The target is MmcQ, a protein from bacteria of the Terrabacteria group.

Target sequence: MNRGQFKQYILETYPCEANHPWIKYPNNEVFRHPGNRKWFALVMDVPKNKLGLAGSDVIDVVNLKCDPILIGSLRKEPGIFPAYHMNKANWISVALDGSVPDELIKMLLDMSYGATAPKRKKKAKKS

The starting design, an 87-residue minibinder: SEDEEEQRRWAREHRAKKRIVEGKVRELEDILAGKSGKRPSAEVREAIRKLLAELYAAFEEDPDGEGDPDYDEYMFQAWLIFDEVYQ

The site combines loops and strands. An aromatic and hydrophobic patch, including target W22, W39, L42, M44 and M86, is bordered by lysines and by the loop carrying H85 and N87. The binder meets it mainly through helix 3. All structures and binding effects here come from computation, not measurement. Each design is built on, and compared with, the best so far, called the incumbent.

## Design 1: W10R and E73S

W10R with E73S is predicted to weaken binding. In the incumbent, W10 on helix 1 rests against target K119, while E73 on helix 3 hydrogen-bonds to target W39. The variant cannot be placed reliably, so its contacts are unknown. Arginine beside a lysine may be repelled, but the two effects cannot be separated.

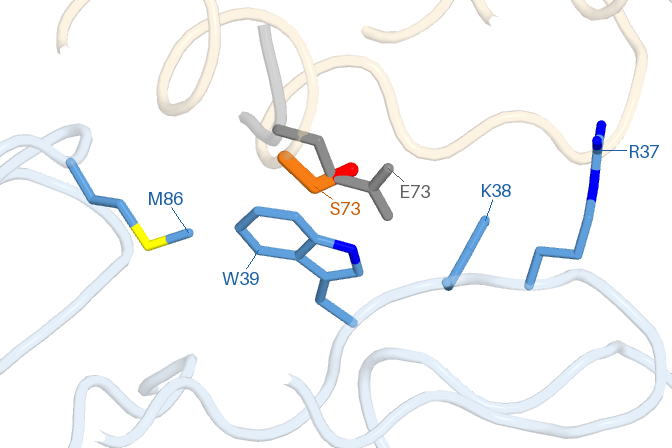
E73S near target K38 and W39, with the old side chain gray, the new one orange and target residues blue. Only one of the repeated predictions is pictured each time, with dashes for its possible hydrogen bonds; a bond that most other predictions lack is treated as absent in the text.

## Design 2: D72L and M75N

D72L with M75N appears detrimental to modelled binding. On helix 3, D72 originally hydrogen-bonds to target W91, and M75 lies against target N87. No dependable pose emerges, but a leucine side chain cannot supply that hydrogen bond, and asparagine offers less nonpolar surface than methionine.

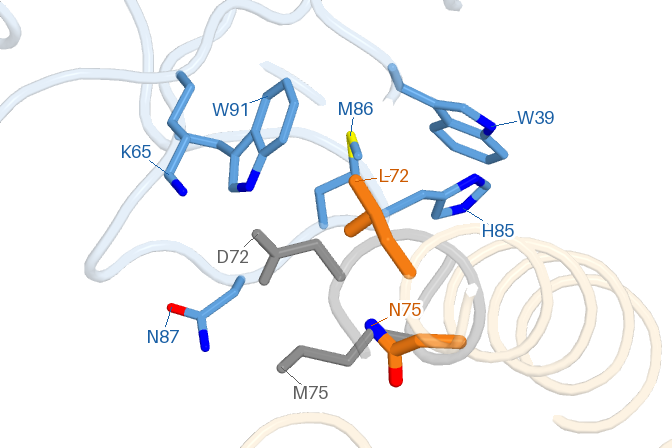
D72L and M75N near target K65, N87 and W91.

## Design 3: W79Y and D83V

The binder is changed by W79Y and D83V. What follows for predicted binding is impairment. In the incumbent's helix 3, W79 leans on target H85, while D83 only grazes target K50, Y84 and H85. The variant's placement is uncertain, leaving the loss unexplained.

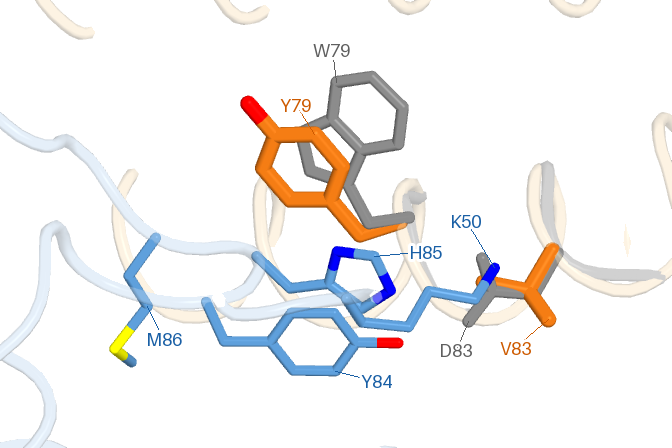
W79Y and D83V overlaid on the incumbent's pose, near target K50, Y84 and H85.

## Design 4: F76Y and E84A

With F76Y and E84A in place, computed binding falls. On helix 3, F76 nestles in the target's hydrophobic patch, and E84 forms a salt bridge with target K24 and a hydrogen bond with Y25. The new contacts are unresolved, but burying a hydroxyl or removing the carboxylate could each be costly.

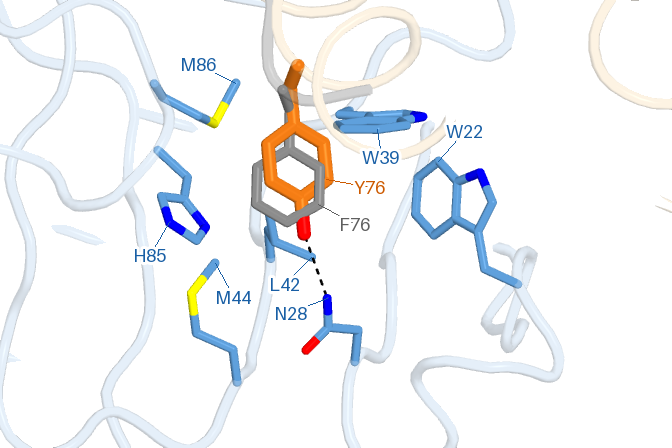
F76Y among target W22, W39, L42, M44, H85 and M86.

## Design 5: Q7R and E73S

When you put Q7R and E73S into the binder, expected affinity falls. Q7 on helix 1 has no lasting target contact, whereas E73 hydrogen-bonds to target W39. Without a trustworthy new pose, neither substitution can be singled out. The starting design remains the incumbent.

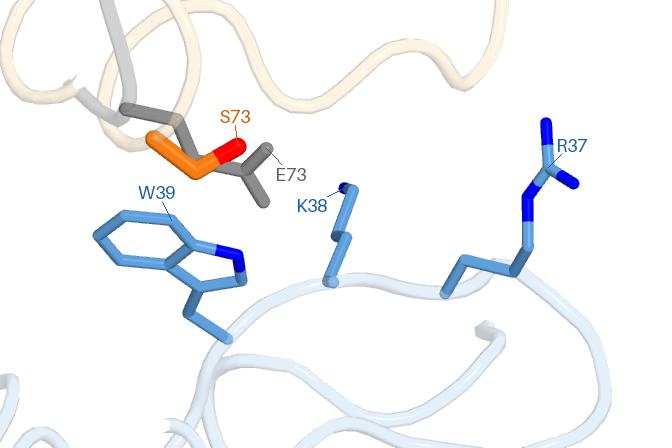
E73S near target R37, K38 and W39.

## Design 6: Q7E and W79N

According to the prediction, Q7E and W79N make the binder far better at holding the target. E7 gains a salt bridge with target K123. N79 touches target H85, as the tryptophan did, and adds a hydrogen bond to its backbone, suggesting that a small amide suits this loop. Binder Q77 loses contact with target W22. Either substitution could contribute to the gain, and both pass into the new incumbent.

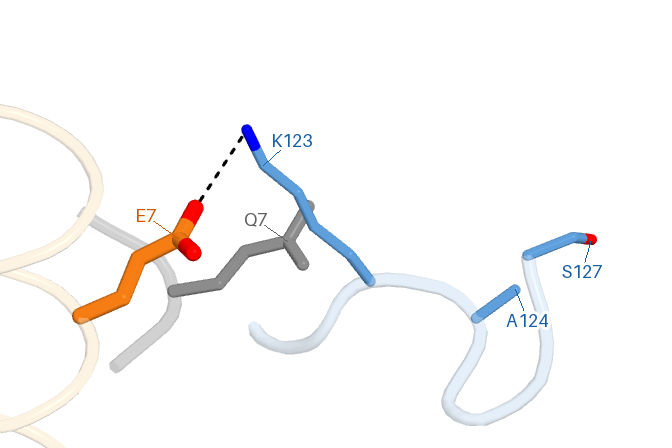
Q7E near target K123, A124 and S127.

## Design 7: E7Q and E73I

E7Q with E73I is predicted to weaken binding greatly. Glutamine removes the charge that pairs with target K123, and isoleucine's branched, nonpolar side chain cannot reproduce the hydrogen bonds to target W39. It may fit that loop poorly, although no reliable pose supports the inference.

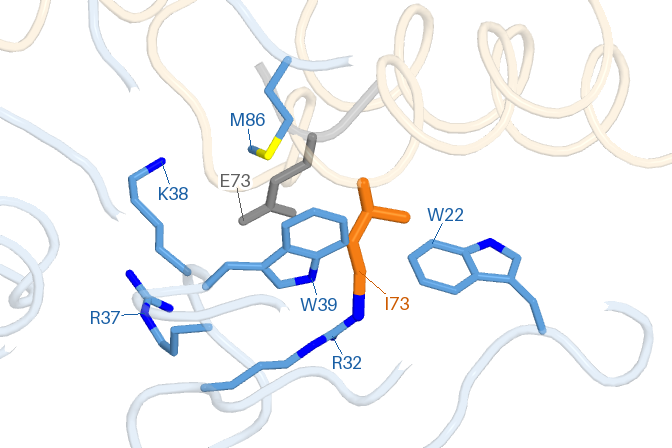
E73I near target R37, K38 and W39.

## Design 8: Q77S and N79Y

Q77S with N79Y appears strongly detrimental to computed binding. On helix 3, Q77 rests on target W39, but the shorter serine merely brushes target W22. Y79 still touches target H85, yet the hydrogen bond to its backbone disappears, as do those from binder D72 to target N87 and between the backbones of binder F76 and target H85. A bulky ring may suit this loop less well than an amide.

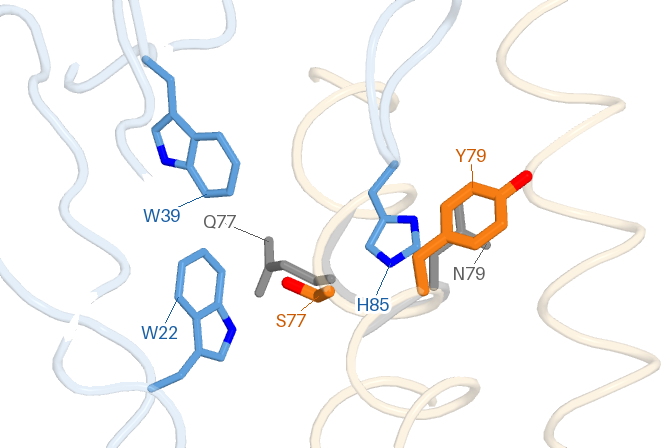
Q77S and N79Y near target W22, W39 and H85.

## Design 9: D83F and E84L

The binder is changed by D83F and E84L, and the predicted result is severe impairment. In the incumbent, D83 hydrogen-bonds to target H85, and E84 engages target K24 and Y25. The variant has no convincing pose, but neither hydrophobic side chain could supply these polar interactions.

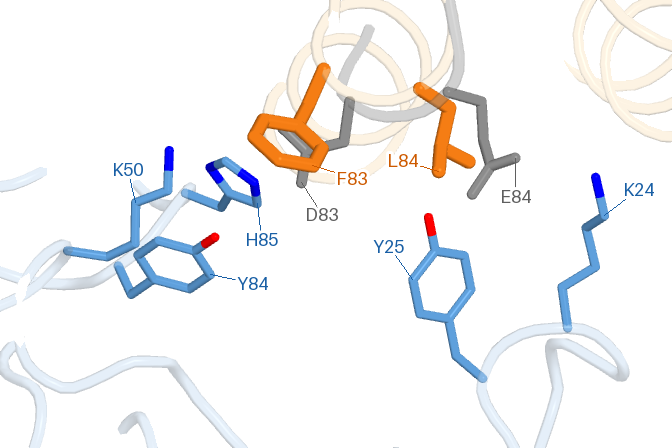
D83F and E84L overlaid on the incumbent's pose, near target K24, Y25 and H85.

## Design 10: D72K and M75H

With D72K and M75H in place, modelled binding falls sharply. The incumbent's D72 hydrogen-bonds to target N87 and W91, and its M75 touches that same asparagine. The new arrangement is uncertain, though reversing a charge near target K65 plausibly introduces repulsion.

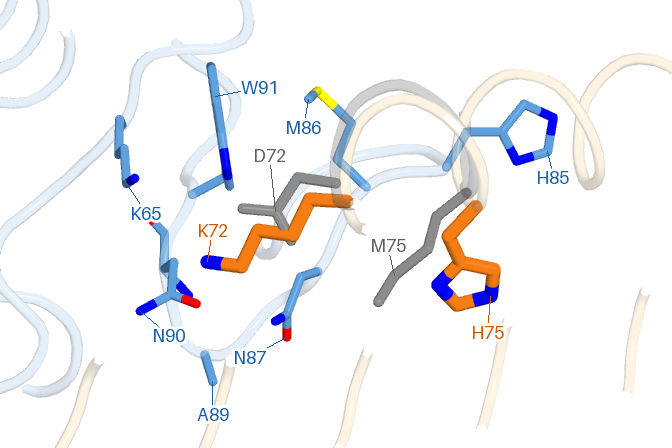
D72K and M75H overlaid on the incumbent's pose, near target K65, N87 and W91.

## Design 11: K17I and N79D

When you put K17I and N79D into the binder, predicted affinity falls steeply. K17 on helix 1 hydrogen-bonds to target N90 but sits near the like charge of target K65; I17 instead lies against target N87. D79 still touches target H85, but binder positions 79 and 76 both lose their hydrogen bonds to its backbone. Aspartate lacks asparagine's donor group, which may explain the loss. New contacts, including a hydrogen bond from binder E13 to target N90, do not compensate.

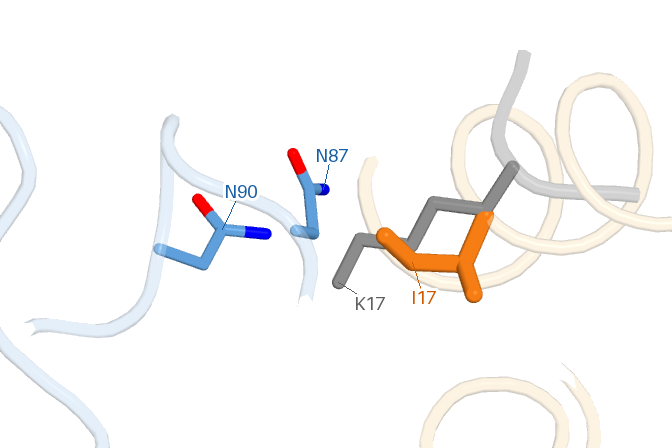
K17I near target N87 and N90.

## Design 12: D83S and E84Q

According to the prediction, D83S and E84Q make the binder far worse at holding the target. The original acids engage target H85, K24 and Y25, while their replacements cannot be located with confidence. Together with design 9, this suggests that polarity alone is insufficient and that at least one negative charge matters here.

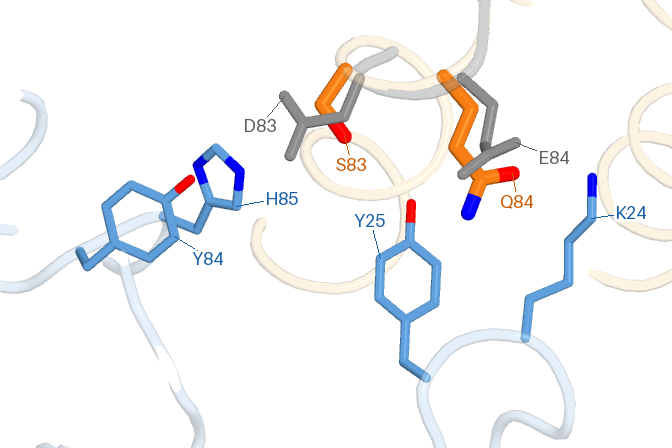
D83S and E84Q overlaid on the incumbent's pose, near target K24, Y25 and H85.

## Design 13: A57V and N79G

A57V with N79G is expected to weaken binding. Position 57 on helix 2 makes no persistent target contact as either residue. G79 hydrogen-bonds to target H85 through its own backbone but loses asparagine's packing. That loss, or glycine's low helix propensity, may be responsible.

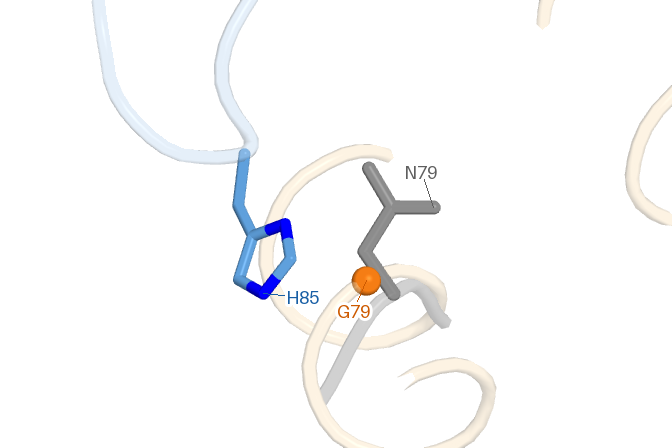
N79G beside target H85.

## Design 14: E7R and K17L

E7R with K17L appears largely inconsequential for predicted binding. R7 gives up the salt bridge with target K123. L17 trades the hydrogen bond to target N90 for packing against N87 and removes the like charge near target K65. Binder M75 and Q77 gain contacts with target M86 and W22 respectively, while binder D72 loses its bond to target N87. Gains and losses may cancel, and the incumbent stays.

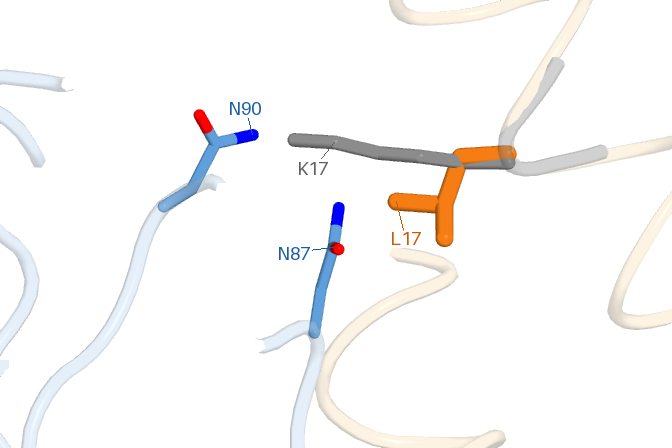
K17L near target N87 and N90.

## Design 15: E7R and A58I

The binder is changed by E7R and A58I, with essentially no net effect on computed binding. Position 58 on helix 2 has no stable target contact before or after. The salt bridge to target K123 again disappears, suggesting it is dispensable, although a new one between binder D70 and target K65 may compensate. Neither substitution is kept.

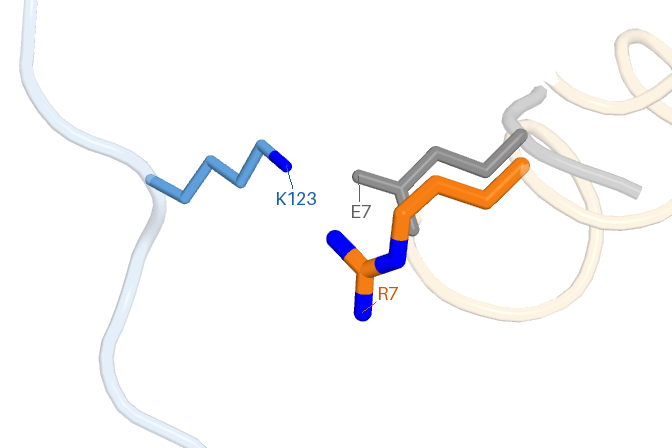
E7R near target K123.

## Design 16: K17I and E73S

With K17I and E73S in place, predicted binding rises. I17 settles against target N87, giving up the bond to target N90 but removing the like charge near K65. S73 still touches target W39 without glutamate's hydrogen bonds. In the binder's adjoining loop, D70 now hydrogen-bonds to the backbone of target W39, and D68 forms a salt bridge with target K38. Hydrogen bonds from binder D72 to target N87 and from binder F76 to target H85 are lost.

Both substitutions occur in earlier, lower-ranked designs, so their value may depend on what accompanies them. This pair becomes part of the incumbent.

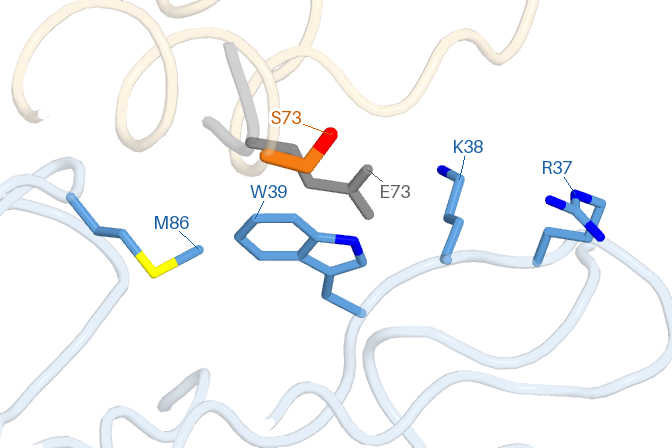
E73S near target R37, K38, W39 and M86.

## Design 17: E4V and M75V

When you put E4V and M75V into the binder, expected affinity rises. Position 4 on helix 1 has no consistent target contact in either form. M75 touches target M86 and N87, whereas V75 touches only M86. Binder F76 regains its backbone hydrogen bond with target H85, and binder D83 packs against that histidine while losing a bond to target Y84. The compact valine may let helix 3 seat better, though E4V could also contribute. Both are kept.

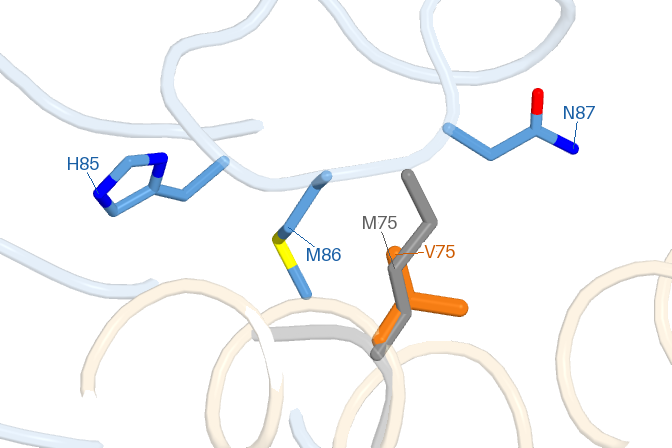
M75V near target H85, M86 and N87.

## What the target asks of a binder

Design 17 is the best overall and is predicted to bind far better than the start. It carries E4V, Q7E, K17I, E73S, M75V and W79N.

Final sequence: SEDVEEERRWAREHRAIKRIVEGKVRELEDILAGKSGKRPSAEVREAIRKLLAELYAAFEEDPDGEGDPDYDSYVFQANLIFDEVYQ

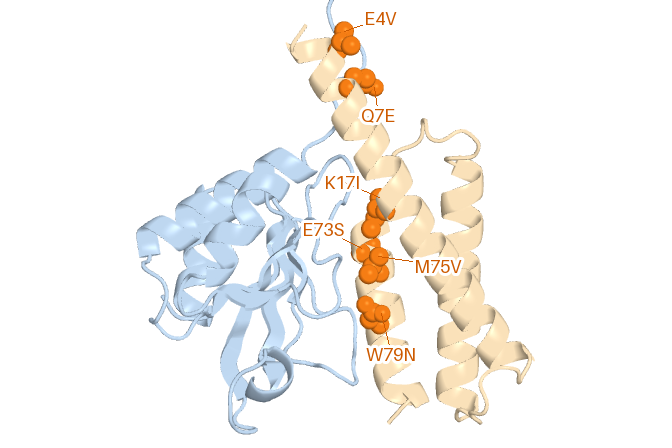
The final complex, with the target pale blue, the binder pale orange and side chains that differ from the start as orange spheres.

The predictions favor an interface carried by helix 3, with a nonpolar center: F76 in the target's hydrophobic patch and L80, which is never varied, against target W22 and Y25. Around it they favor acids, with binder D72 facing target K65 and W91, D83 facing target H85, and E84 facing target K24 and Y25. The binder's loop residues D68 and D70 extend this rim to target K38 and W39.

Along the target's H85 to N87 loop, the favored binder residues are a small hydrogen-bonding amide at 79, a compact hydrophobe at 75 and an aliphatic residue at 17. Serine at 73 is favored only alongside I17, while position 7 appears more tolerant. Because substitutions come in pairs, these individual preferences remain inferences. The predictions argue against removing or reversing the acids at 72, 83 and 84, and against an aromatic residue, aspartate or glycine at 79.